User: The target is a MazG nucleotide pyrophosphohydrolase domain-containing protein from Muribaculaceae: MENKDKPLSTEIPQMSDKEFEDTIRLAIKTYGKEAQTQMLFEEMSELQNALCKLARNRGTADQVCEEIADVMIMCLQMAHIYGTKRIEQWANRKMIRLKDRLNHDSQTKA

The starting minibinder is: SEAQDLFMDMLKPMLSPEELKKVDKYFDDLAKNLEKRMRAEGIDPNKPAGKKMQEDFGMLLVYLFMFAIYILNRRQQRQQQQ

Predicted structure:
């Protein structure tokens, strides 16, 4: 159950970039691509539930933050599985498209 | 929705046609599950507040995925420093 009486440490544990990458790889190796993809959608469903409860004052923002962290961890695994180079290419395309849209909006404003 | 379209545009070059079909199904199931969860909490998904909540959740998922990708890319670039 929850551990509500613990004092927080004065230092937040930090993970090195190498340890971060190694942990992602180990999780994917341990459970497999397909299981981790499905787990992403399970965590998204839990985030949905937490948001619905918060909207009805039956949950907390901290509970939503916890589910957000779970979803983020699974998204990191998906990015590793499907490739970060393709993500960079997409990020560049989206940023170029955004720049062009902003330029168009500026020109049509006059 | 615009959020769903943005997310699928981002994933399309990263996934095979078979994988895209599975992901599309997963998103459909998420949308249905959100409506079920909203109704269980007494939130009408067809009223303006419920429709906004559905749209906001979709955009939240897109932003979380994009941010996770950004974080992973930043950390990998630091590891590759010579």

Where do they meet?

Model: The binder's second helix runs along target F41, M44, Q48 and C52 toward R58. Its third crosses a nonpolar patch around target M72, C75 and L76 and ends near D17, while its first reaches Y82 and W90. All structures and outcomes here come from computation, not from measurement.

User: What does E41->I + R75->D do to the binder?

Model: Predicted affinity falls sharply, and no reliable pose emerges. Binder E41, in helix 2, normally forms a salt bridge with target R58, as R75 in helix 3 does with target D17. Isoleucine removes one charge and aspartate reverses the other, so either could be responsible.

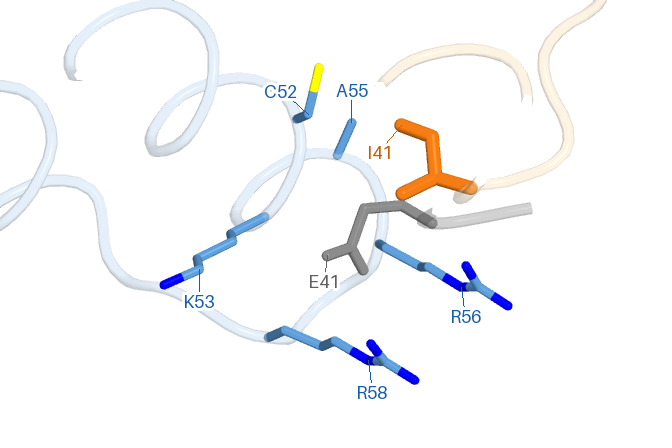
E41->I near target C52, K53, R56 and R58, with the old side chain gray, the new one orange and target residues blue. Each close-up shows one of several predicted models, with close polar atoms joined by dashes; some don't hold up in repeat predictions, and the text doesn't count them.

User: And M38->D + R78->A, in helices 2 and 3?

Model: This is predicted to weaken binding greatly, leaving the pose uncertain. Aspartate puts a charge where methionine rests against target C52, and alanine cannot keep the salt bridge to target D17.

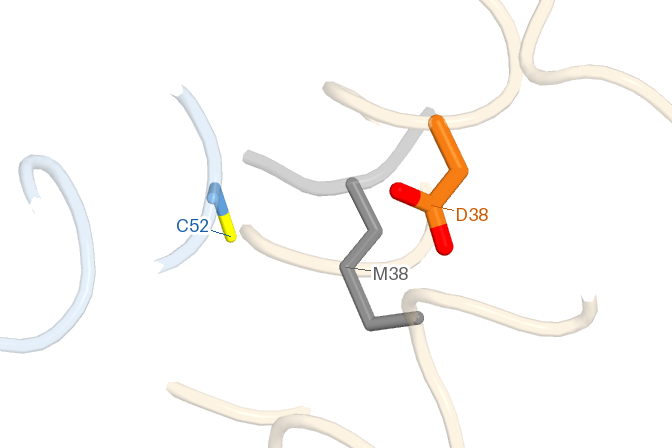
M38->D beside target C52.

User: What about L64->H + R75->G, both in helix 3?

Model: Predicted affinity decreases steeply, again without a dependable structure. Polar histidine probably suits target I68 and M72 less well than leucine. Glycine gives up R75's salt bridge and may also loosen the helix.

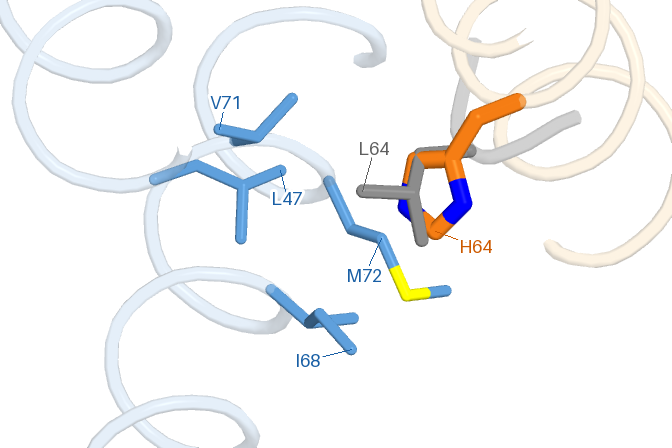
L64->H among target L47, I68, V71 and M72.

User: How does F27->V + L34->M in helix 2 fare?

Model: Predicted affinity rises, and this becomes the parent sequence. The smaller valine still touches target F41, while the long, flexible methionine keeps target Q48 and adds C52. In helix 1, binder E2 gains a salt bridge to target R101, and L6 meets target K94. The trial does not separate the two replacements.

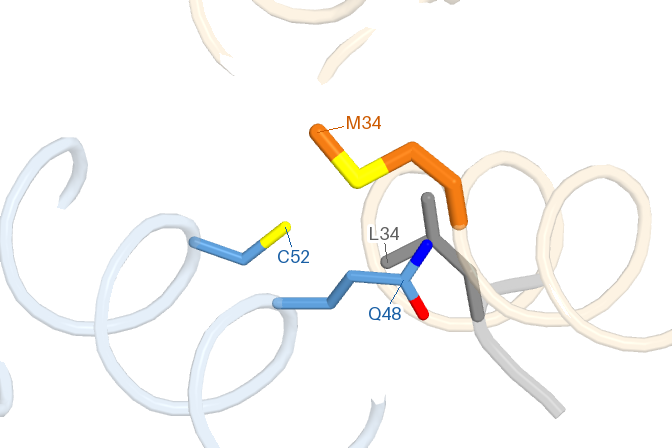
L34->M with target Q48 and C52.

User: From that parent, what does M34->A + N73->R give?

Model: A large decrease in predicted affinity. Alanine no longer reaches target C52. In helix 3, arginine trades N73's hydrogen bonds to target T84 and E88 for a salt bridge to E88. Binder E2 also loses target R101, and the new charge pair evidently does not make up for the losses.

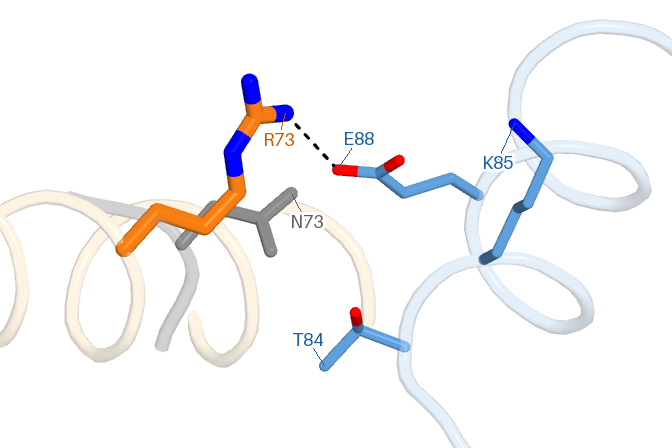
N73->R near target T84, K85 and E88.

User: What happens with D9->A + E41->D?

Model: Predicted affinity falls a long way, with no trustworthy pose. Alanine removes a helix 1 acid lying against target K94. Aspartate keeps the charge at position 41 but is a carbon shorter, perhaps too short for target R58.

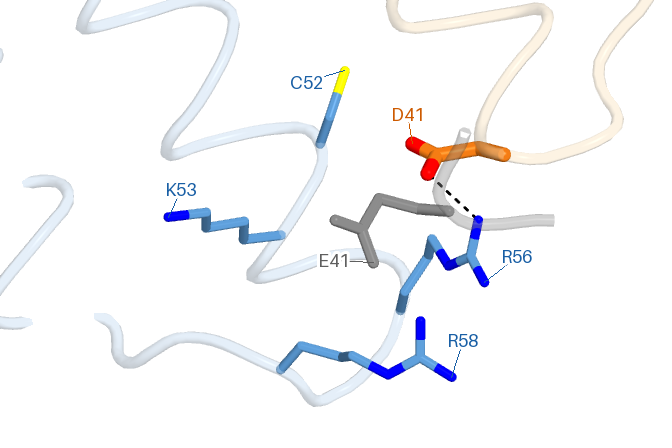
E41->D near target C52, K53, R56 and R58.

User: And R78->T alone?

Model: It is predicted to weaken binding considerably. Threonine still touches target D17 but cannot form the salt bridge, and binder L72 loses target H80. With the earlier alanine trial, this suggests that the end of helix 3 needs a positive charge here.

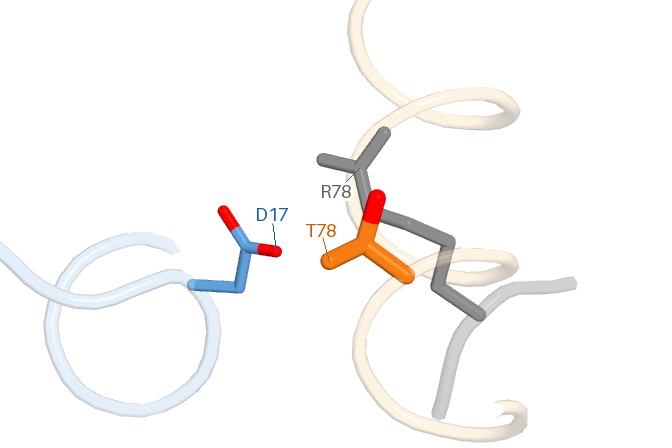
R78->T beside target D17.

User: What comes of A68->M + R75->V in helix 3?

Model: Predicted affinity decreases markedly. Alanine fits against target C75 and L76, whereas the bulkier methionine meets M72 and C75. Valine makes no lasting contact, forfeiting arginine's salt bridge to target D17, its hydrogen bond to the M15 backbone and its contact with F20. Either replacement could be costly.

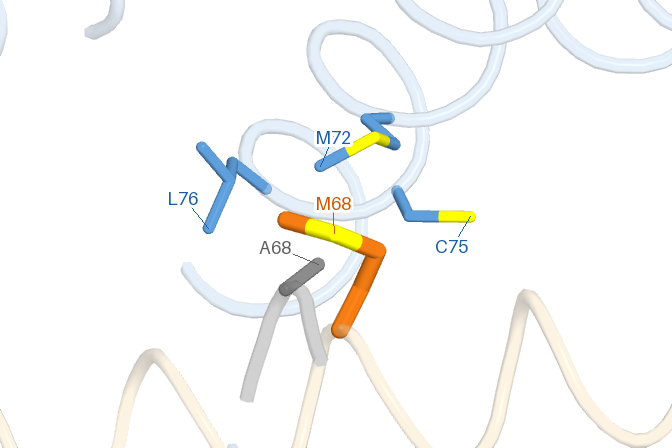
A68->M against target M72, C75 and L76.

User: How about K22->Y + L64->Y?

Model: Predicted affinity falls heavily, and the binder's placement becomes unclear. In helix 2, tyrosine cannot reproduce K22's salt bridge with target E34. At position 64 it brings a large ring and a hydroxyl to nonpolar target I68, V71 and M72, plausibly a poor fit.

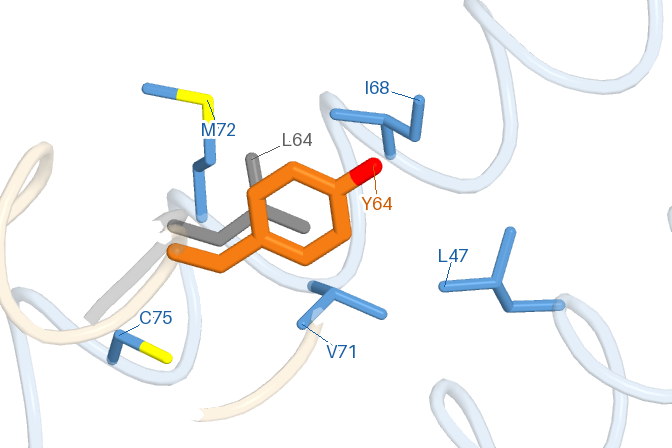
L64->Y among target L47, I68, V71, M72 and C75.

User: What does L15->M + M34->V do?

Model: Predicted affinity decreases, though less drastically. Methionine in the first loop keeps leucine's contact with target Y82. Valine retains target Q48 but misses C52, and binder L30's backbone hydrogen bond to Q48 disappears. Both losses also accompany alanine at 34, hinting that length matters there, although neither trial isolates it.

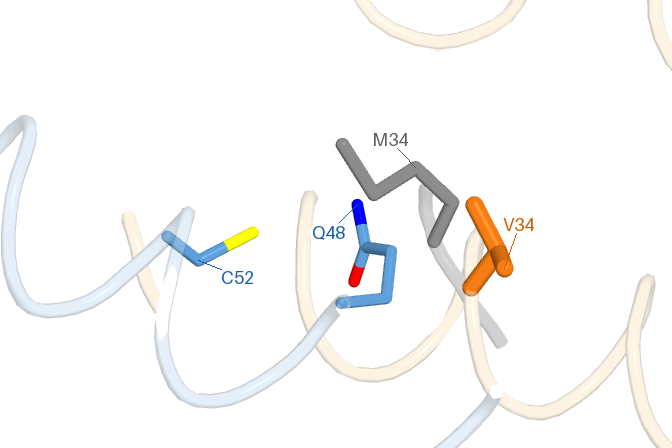
M34->V with target Q48 and C52.

User: And F65->L, midway along helix 3?

Model: This is predicted to strengthen binding, so it joins the parent sequence. Leucine keeps target C75 and I87 while letting go of M78, and binder R37 gains a hydrogen bond to target N49. The smaller side chain may let the helices settle better, but the contacts do not establish that.

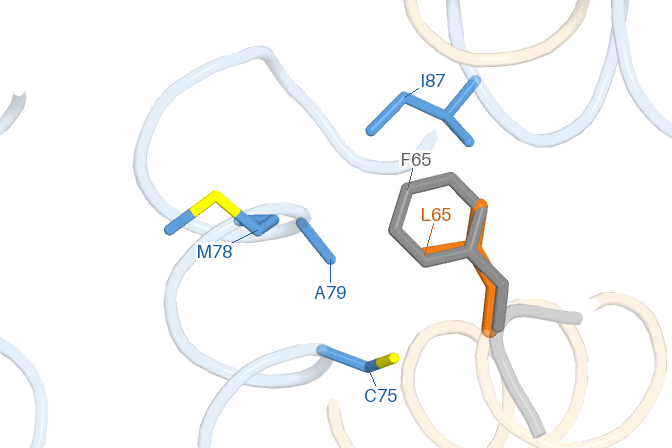
F65->L among target C75, M78, A79 and I87.

User: What about E41->D + G42->N, where helix 2 turns into a loop?

Model: Predicted affinity falls substantially. Aspartate forms a salt bridge with target R56 but abandons glutamate's contacts with C52, K53 and R58. Glycine only grazes R56, and asparagine finds no stable partner. Binder I43 loses R56 as well. The shorter acid, a disturbed turn or both may be responsible.

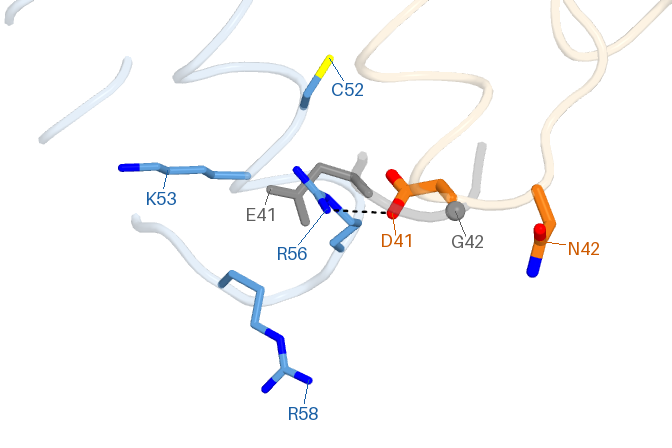
E41->D + G42->N near target C52, K53, R56 and R58.

User: How does Y26->A + M66->K turn out?

Model: It is predicted to weaken binding by a wide margin. In helix 2, tyrosine spans target Q38 and F41, while alanine reaches only F41. In helix 3, methionine lies against target A91, which lysine merely brushes. Both probably sacrifice useful nonpolar contact.

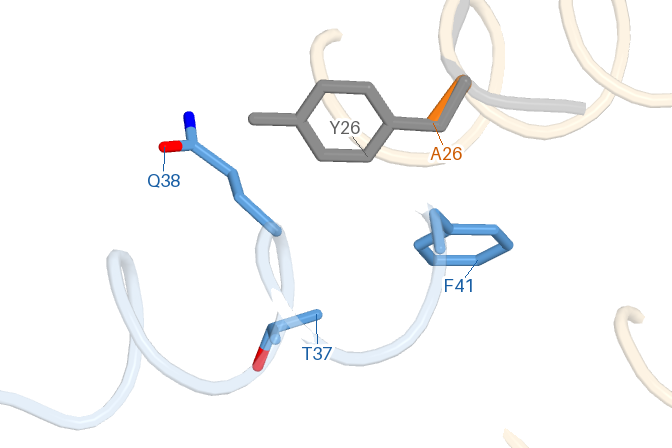
Y26->A near target T37, Q38 and F41.

User: What does R37->M + I69->V bring?

Model: Predicted affinity increases, and both enter the parent sequence. In helix 2, methionine stays against target N49 and C52 without arginine's hydrogen bond. In helix 3, valine keeps isoleucine's neighbours, target T84, I87 and E88. Shedding a positive charge near target K53 and R58 might help, but the contacts explain neither the gain nor which replacement supplies it.

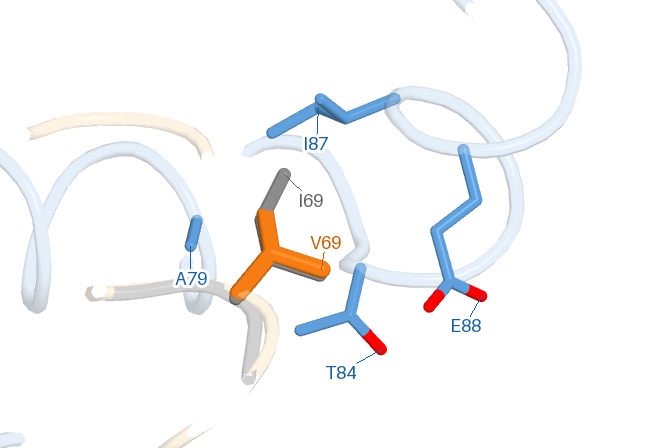
I69->V among target A79, T84, I87 and E88.

User: And A68->I alone?

Model: Predicted affinity decreases sharply. Isoleucine gains target M72 and keeps L76 but loses C75. Farther away, binder M8 and D9 leave target F41 and K94. As with methionine, extra bulk here seems to shift the binder from its seat.

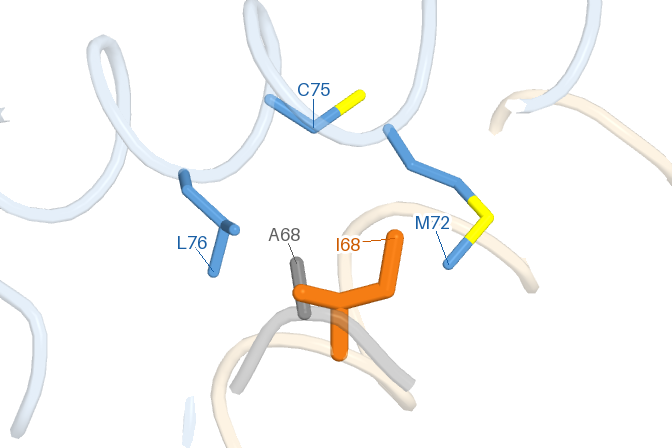
A68->I against target M72, C75 and L76.

User: What happens with L30->Y in helix 2?

Model: There is a large fall in predicted affinity. Tyrosine keeps target M44 and S45 and adds F41, but loses Q48, including the backbone hydrogen bond. Helix 1 also changes partners, with binder P13 leaving target W90. The ring may be too big to preserve the original fit.

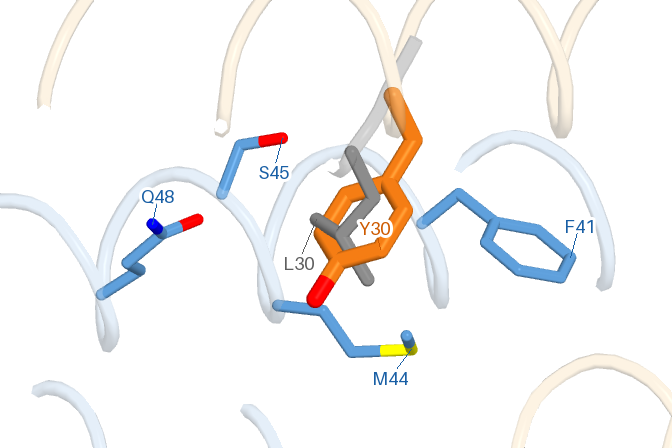
L30->Y among target F41, M44, S45 and Q48.

User: How about L64->F?

Model: It is predicted to weaken binding, though less severely. Phenylalanine touches the same target residues as leucine, I68, V71 and M72, yet binder L60 loses target I68 and L65 loses target C75. With the histidine and tyrosine trials, this suggests that a ring fits poorly here, even a nonpolar one.

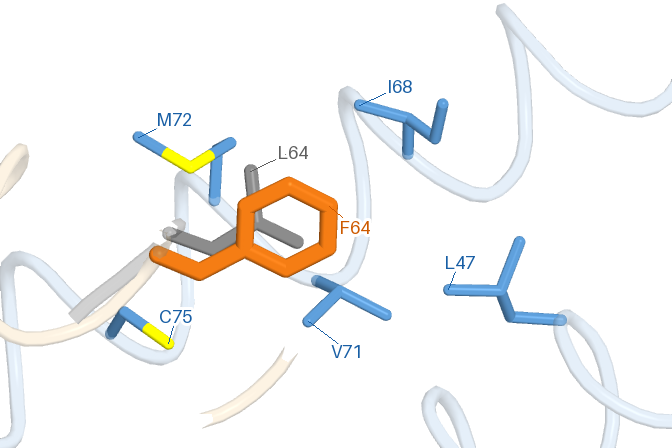
L64->F among target L47, I68, V71, M72 and C75.

User: Which design comes out best overall?

Model: The one carrying F27->V + L34->M + R37->M + F65->L + I69->V. Its predicted affinity rises far above the starting design's, and its interface is modelled with confidence. Its sequence is: SEAQDLFMDMLKPMLSPEELKKVDKYVDDLAKNMEKMMRAEGIDPNKPAGKKMQEDFGMLLVYLLMFAVYILNRRQQRQQQQ

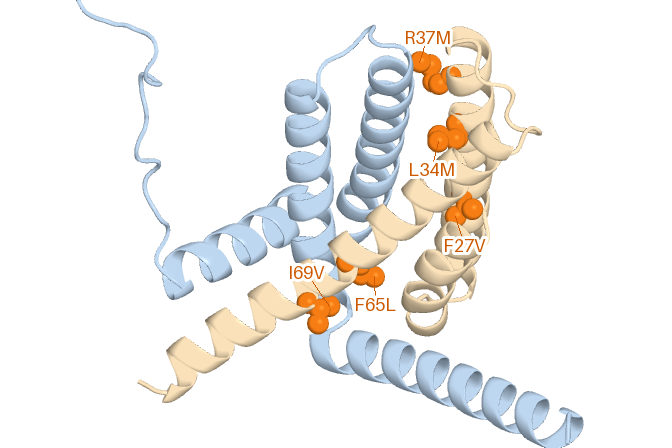
The final complex, with the target pale blue, the binder pale orange and side chains that differ from the start as orange spheres.

User: So what does this target want from a binder?

Model: The predictions favor a snug nonpolar core with charged anchors at its edges. In helix 3, that means binder L64 against target I68, V71 and M72, a small A68 against C75 and L76, and leucine over phenylalanine at 65. In helix 2, it means L30 against target M44 and Q48. Paired trials give less certain support to Y26, V27, M34, M37, M66 and V69.

At the edges, the predictions favor binder R78 beside target D17, and probably also R75 there and a full-length glutamate at 41 reaching target R58. They argue against rings at 30 or 64, added bulk at 68, short side chains at 34, and removing or shortening those charged anchors.